The site on this target, a UBP-type domain-containing protein, poses a mixed chemical problem. Tryptophan and tyrosine rings on its strands lie beside loops rich in arginine, lysine and acidic residues, so a binder has to cover aromatic surface while leaving charged groups either paired or in water. The binder here is a 119-residue nanobody (VHH). Nothing is measured in an assay: all structures and effects on binding are model predictions.

Target sequence: MFHKKKQCKHFKNITNTVSPKTQGCEECEKEGNTWNSLRMCLDCGHVGCDRASSGKHAEEHFKKTKHPIMVELPEKRWSWCYIHDSYY

Starting nanobody: QVQLVESGGGVVQPGRSLRLSCAASGFTVSEGLIGWYRQAPGKQRELVAYINSNNGIIRYADSVKGRFTISRDNSKNTMYLQMNSLKPEDTAVYYCARIVIGAGSKTYWGQGTQVTVSS

Predicted complex (target, then binder):
């Protein structure tokens, strides 16, 4: 019998009503840069590039706003908490 | 070394069933994100089904819901896709995949197995 990982407390304020603000990474689109993959902030809909991209804009968004939870785009297969450094 | 080897594809008539297997090595199919994708000629690769072992969610593409079932056999370190009521539009190369989440996500792909549904 395996143990499922419970969502951390930072998911308490997530409503699942947030839509992505941009199709690509918001900062990369403004700068004319490219990304590897995309993440959406579940607090506000900011779309930023992942940690493997040069800009790391989803993580930079967390550093600026303290919004802790993002979801992988486009398929929304997993979520990440930057405070607990863990996926869900 | 992560390896994924698909098998079980073939040519079948509409309405028939196939079971695909994905033998994994270098990681454990009981953990993480694993799934099946397919690519039809001239189309982009699309998600068919996946398992997120951390939250227990299994998700299917709308086009296969109710017909396909993803499963695992941990003792054989193998993932399966049971495909029932096959249609010509299910014709594609089917790939198993593992998604590794860390410094950035990375997807490991198998080489694929052909499924052809035709009368």
């Amino acid at each position: 019998m395996f143990h499922k990982k419970k969502q951390c407390k930072h998911f308490k304020n997530i409503t699942n009503t947030v839509s992505p603000k941009t199709q690509g990474c918001e900062e990369c689109e403004k700068e004319g840069n490219t990304w590897n993959s995309l993440r959406m902030c579940l607090d506000c809909g900011h779309v930023g590039c992942d940690r493997a991209s040069s800009g790391k804009h989803a993580e930079e968004h967390f550093k600026k706003t303290k919004h802790p939870i993002m979801v992988e785009l486009p398929e929304k297969r997993w979520s990440w908490c930057y405070i607990h450094d863990s996926y869900y | 070394q992560v390896q994924l080897v698909e098998s079980g594809g073939g040519v079948v008539q509409p309405g028939r069933s196939l079971r695909l297997s994905c033998a994994a090595s270098g990681f454990t199919v009981s953990e993480g994100l694993i799934g099946w994708y397919r690519q039809a000629p001239g189309k982009q690769r699309e998600l068919v089904a996946y398992i997120n072992s951390n939250n227990g969610i299994i998700r299917y593409a709308d086009s296969v819901k109710g017909r396909f079932t993803i499963s695992r056999d941990n003792s054989k370190n193998t993932m399966y896709l049971q495909m029932n009521s096959l249609k010509p539009e299910d014709t594609a190369v089917y790939y198993c995949a593992r998604i590794v989440i860390g410094a950035g996500s990375k997807t490991y792909w198998g080489q694929g197995t052909q499924v052809t549904v035709s009368s």

Numbering runs sequentially along each chain and follows no antibody scheme. At the start, the binder's Leu33 in CDR1 and Ile101 in CDR3 rest on the target's aromatic patch, CDR2 hydrogen-bonds to the target backbone, and framework residues reach target Glu75 and Arg77. Each trial mutates the reference, meaning the best design so far, and is compared with it.

## Trial 1: Arg59Tyr

With Arg59Tyr, predicted binding suffers. The CDR2 arginine only grazes target Glu75, and the tyrosine cannot be placed with confidence. Losing a positive charge near the glutamate may matter, since charges attract even without close contact, but the structure offers little evidence. The starting design remains the reference.

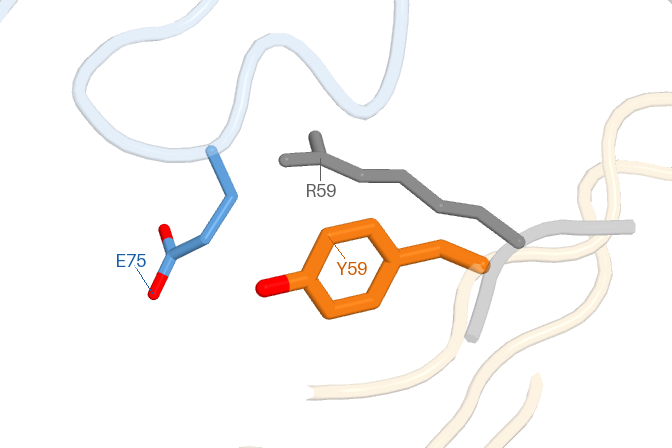
Arg59Tyr beside target Glu75, with the old side chain in gray, the new one in orange and target residues in blue. Dashes in these pictures mark polar contacts in a single prediction; the description keeps to bonds found in a majority of the models.

## Trial 2: Gly104Asp

For Gly104Asp, the prediction is about the same binding as the reference. This CDR3 glycine lies at the fringe of target Asp50, Arg51 and Ala52. Aspartate settles against Arg51 and Ala52 and hydrogen-bonds to the latter's backbone. Elsewhere, binder Arg72 meets target Phe2, and the backbone of binder Ala103 bonds to target Arg51. The cost of stripping water from a carboxylate may offset these gains, and the mutation is not kept.

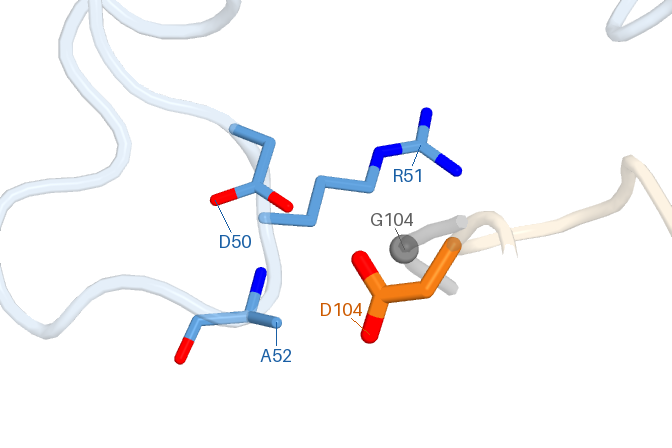
Gly104Asp with target Asp50, Arg51 and Ala52.

## Trial 3: Ile101Pro

With Ile101Pro, the binder is expected to hold the target far more tightly. Isoleucine contacts target Trp78, Trp80 and Tyr87, whereas proline keeps only Trp78 and Tyr87. The gains appear around it: the backbones of binder Gly32 and Gly102 hydrogen-bond to target Tyr87 and Arg39, respectively, and binder Leu33 reaches Tyr87 too.

Proline fits well against aromatic faces and restricts the backbone, so it plausibly holds CDR3 in a shape that lets its neighbors engage. This design becomes the reference.

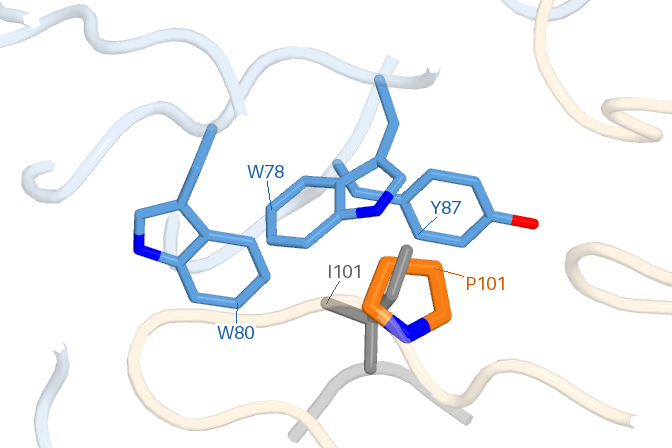
Ile101Pro with target Trp78, Trp80 and Tyr87.

## Trial 4: Leu33Phe/Ala103Gly

Leu33Phe/Ala103Gly weakens modelled binding. Phenylalanine retains the leucine's contacts with target Arg77 and Trp78 but misses Tyr87. In CDR3, glycine preserves the backbone bond to target Arg51 while giving up the alanine's packing against Arg51, Trp80 and Tyr82.

Binder Ile99 gains contact with target Trp78, and binder Ser105 bonds to target Ser37. However, binder Gly32 and Asn54 lose hydrogen bonds to target Tyr87, and binder Asn55 leaves target Tyr88. Either extra bulk at position 33 or a barer, looser position 103 could be responsible. Neither mutation is kept.

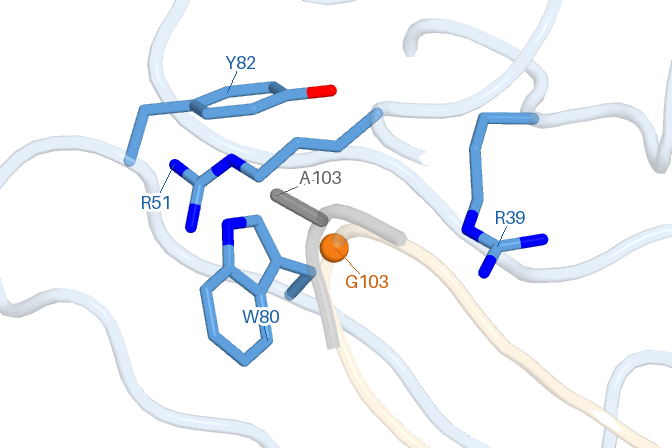
Ala103Gly with target Arg39, Arg51, Trp80 and Tyr82.

## Trial 5: Ala103Pro

In the case of Ala103Pro, computed binding improves. Proline does what alanine does, making a backbone-to-backbone hydrogen bond with target Arg51 and lying against Arg51, Trp80 and Tyr82. Binder Ile58 picks up target Phe2, while binder Leu33 loses target Tyr87 and binder Ser105 loses its backbone bond to target Asp50.

Because position 103 has the same partners as before, a likely explanation is a stiffer loop that gives up less freedom on binding. The reference now carries both Pro101 and Pro103.

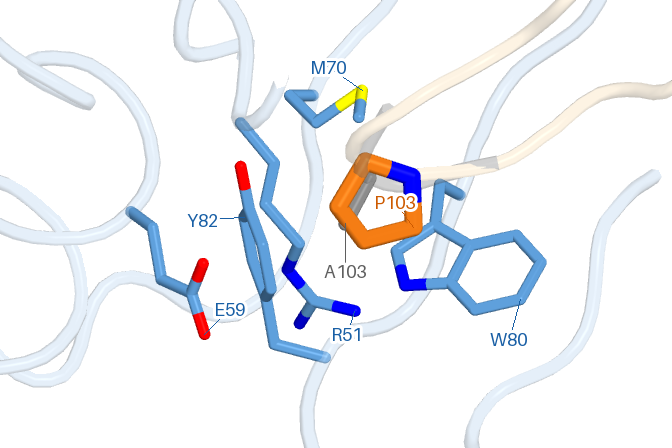
Ala103Pro with target Arg51, Glu59, Met70, Trp80 and Tyr82.

## Trial 6: Val29Ile

For Val29Ile, the model calls binding essentially unchanged. Neither side chain at this CDR1 position makes lasting contact with the target, so the added carbon has no evident partner there. The reference keeps valine.

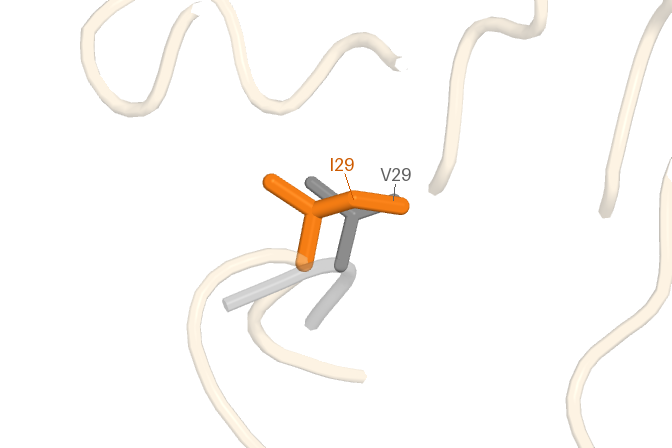
Val29Ile, with no target residue close enough to be drawn.

## Trial 7: Gly102Tyr/Gly104Asp

With Gly102Tyr/Gly104Asp, the nanobody is predicted to bind far less tightly. The backbone bond from binder Gly102 to target Arg39 gives way to a tyrosine that touches target Arg51, Met70, Trp78, Trp80 and Tyr82 and hydrogen-bonds to Glu59. Binder Asp104 finds no stable partner, where glycine skims target Arg39, Arg51 and Ala52.

Binder Leu33 regains target Tyr87, but in CDR2, Ile51, Asn54 and Asn55 lose their packing against target Phe2, Lys5 and Tyr88, respectively. The ring may win its contacts by unsettling the wider interface. Suspicion falls on it because Gly104Asp alone is neutral in trial 2, although on an earlier reference. Both mutations are dropped.

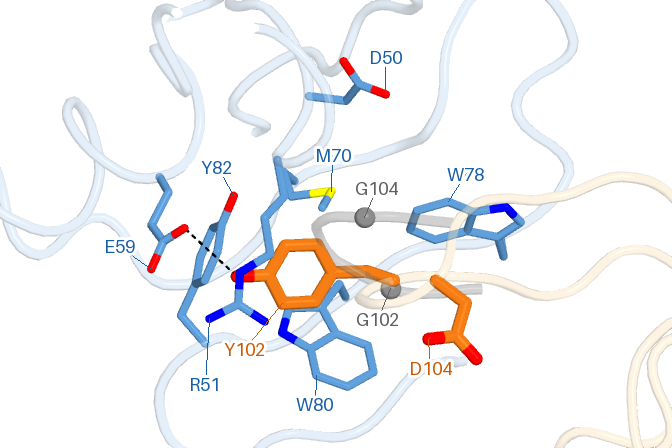
Gly102Tyr/Gly104Asp with target Asp50, Arg51, Glu59, Met70, Trp78, Trp80 and Tyr82.

## Trial 8: Gly102Phe

Gly102Phe greatly weakens predicted binding. Phenylalanine trades the backbone bond to target Arg39 for contact with target Trp80. Binder Leu33 again reaches target Tyr87, and CDR2 again loosens: its Ile51 and Ile58 leave target Phe2, and its Asn55 leaves target Tyr88.

Here a ring at position 102 is enough to cause the drop. Between two prolines, glycine probably permits a close approach or a backbone turn that bulky residues cannot match. It stays in the reference.

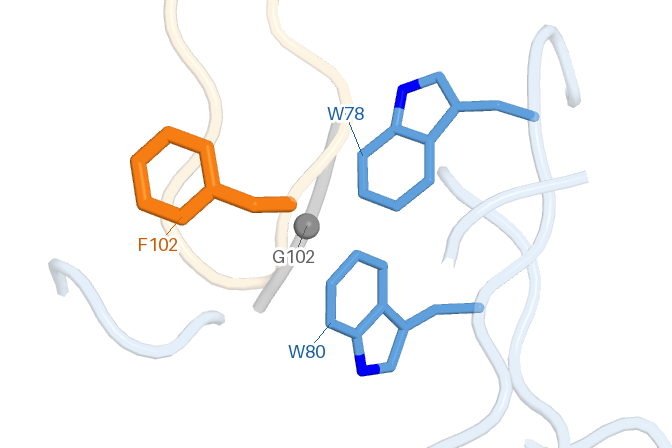
Gly102Phe with target Trp78 and Trp80.

## Trial 9: Asn55Ser/Ile99Thr

As for Asn55Ser/Ile99Thr, modelled binding improves. In the reference, binder Ile99 only brushes target Arg77 and Trp78; threonine both packs against Arg77 and hydrogen-bonds to it. In CDR2, the shorter serine gives up the asparagine's packing against target Tyr88, keeping only glancing contact with that residue and target Lys4. Binder Leu33 recovers target Tyr87.

A hydroxyl suits the polar end of an arginine better than a hydrocarbon does, which makes Thr99 an appealing explanation, but neither mutation is tested alone. Both enter the new reference.

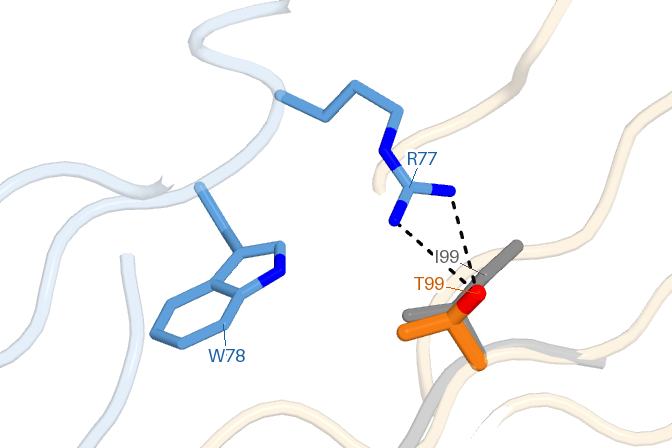
Ile99Thr with target Arg77 and Trp78.

## Trial 10: Asn52Tyr

For Asn52Tyr, the prediction is much weaker binding than the reference. This CDR2 asparagine hydrogen-bonds to the target backbone at both Arg77 and Tyr88. Tyrosine keeps the Tyr88 bond and lies against target Trp78, Tyr87 and Tyr88, but the Arg77 bond disappears. Binder Gly32 and Leu33 also lose target Tyr87, and binder Asn54 loses its backbone pairing with target Lys5. The compact amide seems to bridge a gap too narrow for a ring, and the reference retains it.

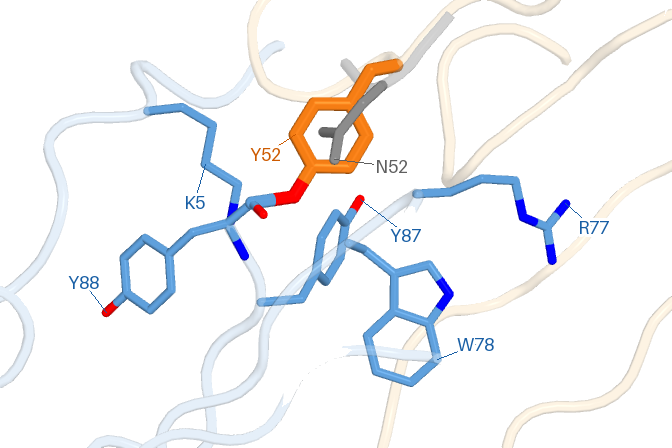
Asn52Tyr with target Lys5, Arg77, Trp78, Tyr87 and Tyr88.

## Trial 11: Thr99Met/Pro103Ala

With Thr99Met/Pro103Ala, the binder is expected to grip the target far more weakly. Methionine contacts target Arg77 and Trp78 but lacks the threonine's hydrogen bond to Arg77. Alanine keeps the backbone bond to target Arg51 and the packing against Arg51 and Trp80, yet loses Tyr82. Binder Arg72 also parts from target Phe2.

The pair reverses the favorable change of trial 5 and removes a polar partner for the target's arginine. Both may contribute, in unknown shares, and neither is carried forward.

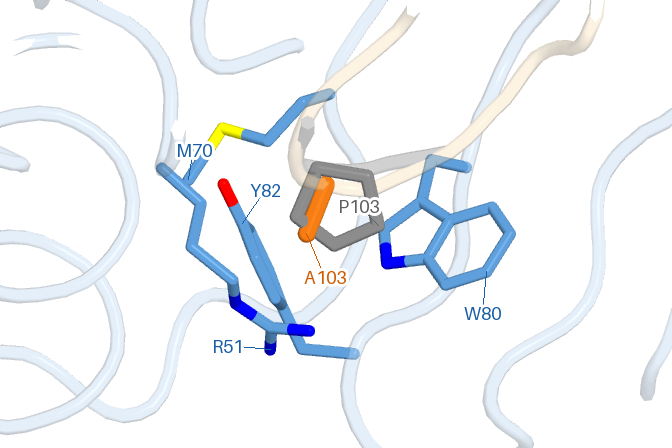
Pro103Ala with target Arg51, Met70, Trp80 and Tyr82.

## Trial 12: Leu33Trp

Leu33Trp weakens computed binding. Leucine spans target Arg77, Trp78 and Tyr87, while the larger tryptophan holds only Arg77. Binder Asn52 gains contact with target Tyr87, but binder Thr99 no longer packs against target Arg77. Together with the phenylalanine in trial 4, this suggests that a branched aliphatic side chain fits here better than a broad, rigid ring. Leucine stays.

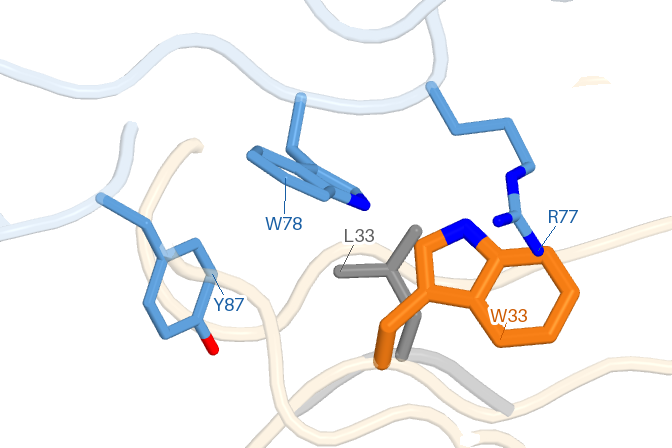
Leu33Trp with target Arg77, Trp78 and Tyr87.

## Trial 13: Ser53Phe

In the case of Ser53Phe, predicted binding is about the same. The CDR2 serine is marginally in touch with target His3 and Tyr87, and phenylalanine instead leans on target Phe2. Contact so near the end of the target chain, which may be mobile, could be worth little. The mutation is not adopted.

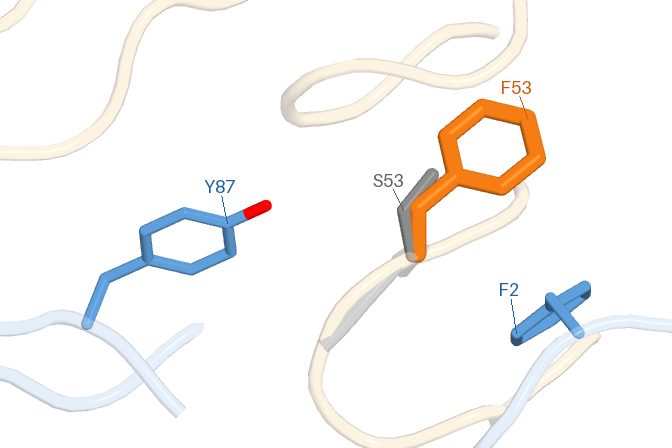
Ser53Phe with target Phe2 and Tyr87.

## Trial 14: Tyr50Phe

For Tyr50Phe, the model puts binding level with the reference. Either ring at this CDR2 position rests against target Arg77, as aromatic faces often do with arginine. The hydroxyl therefore appears dispensable, though removing it brings no gain and tyrosine remains.

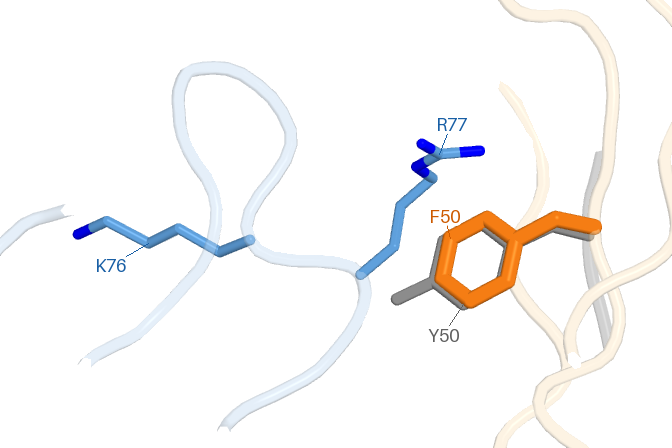
Tyr50Phe with target Lys76 and Arg77.

## Trial 15: Gly104Asp

With Gly104Asp, now made in the loop with both prolines, the nanobody is expected to bind much as before. Aspartate packs against target Arg51, where glycine only skirts Arg51 and Ala52, but binder Gly102 and Ser105 lose their hydrogen bonds to target Arg39. Gain and loss may cancel. The result also suggests that losing the Arg39 bond is not the whole reason for the large drops in trials 7 and 8. The reference is unchanged.

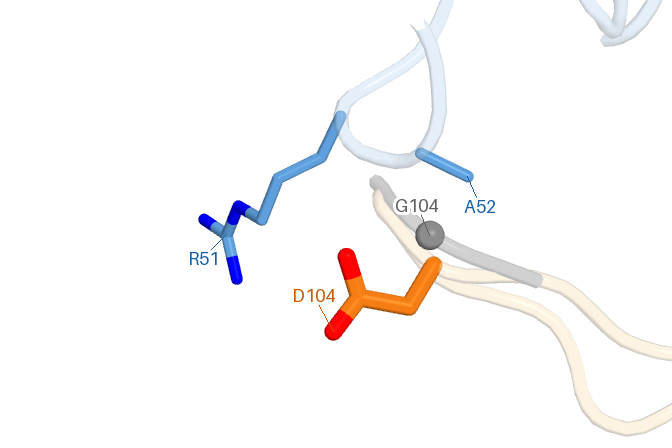
Gly104Asp with target Arg51 and Ala52.

## Trial 16: Ile58Tyr

Ile58Tyr leaves modelled binding roughly unchanged. The CDR2 isoleucine touches target Phe2, whereas tyrosine has no persistent target contact. As in trial 13, an individual contact with Phe2 seems to count for little. Isoleucine is retained.

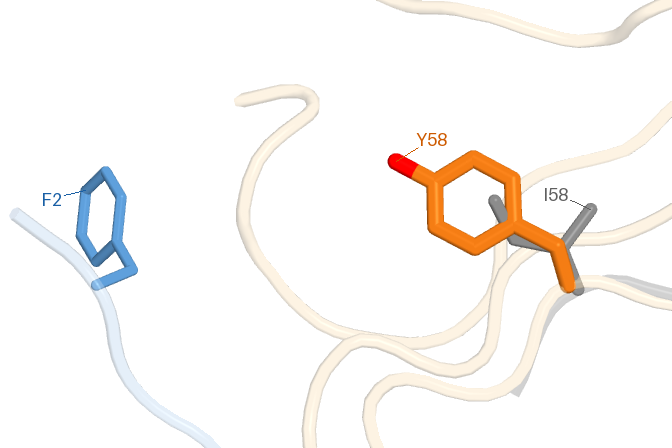
Ile58Tyr with target Phe2.

## The resulting design

The best design overall is the reference from trial 9, carrying Asn55Ser/Ile99Thr/Ile101Pro/Ala103Pro. It is predicted to bind far better than the starting nanobody, and its interface is modelled with confidence.

Final sequence: QVQLVESGGGVVQPGRSLRLSCAASGFTVSEGLIGWYRQAPGKQRELVAYINSNSGIIRYADSVKGRFTISRDNSKNTMYLQMNSLKPEDTAVYYCARTVPGPGSKTYWGQGTQVTVSS

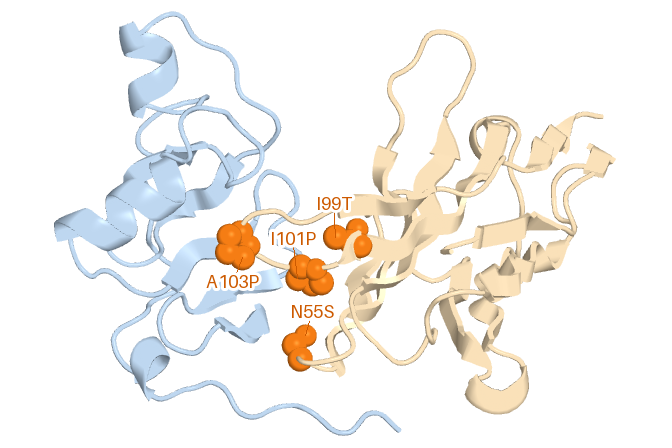
The whole final complex, with the target in pale blue, the binder in pale orange and side chains that differ from the start as orange spheres.

## What this target wants from a binder

The predictions favor a compact, probably stiff CDR3 over the aromatic patch. Binder Pro101 lies on target Trp78 and Tyr87, and binder Pro103 on target Arg51, Trp80 and Tyr82, with a glycine between them whose backbone bonds to target Arg39. Threonine at binder position 99, favored in company with Ser55, gives target Arg77 a small polar partner.

Outside CDR3, they favor leucine at binder position 33 and a short amide at 52 that bridges the target backbone. Either tyrosine or phenylalanine serves at 50, and arginine is preferred to tyrosine at 59. Binder Asn54 bonds to target Lys5 and Tyr87, while framework Tyr37 and Leu47 meet target Arg77 and Glu75, although no trial tests these positions.

The mutations tried at binder positions 29, 53, 58 and 104 make little predicted difference on their own. The changes to avoid are aromatic rings at 33, 52 and 102, and the joint loss of Thr99 and Pro103. In these models, a large side chain can collect contacts of its own while costing the binder a better fit across the rest of the site.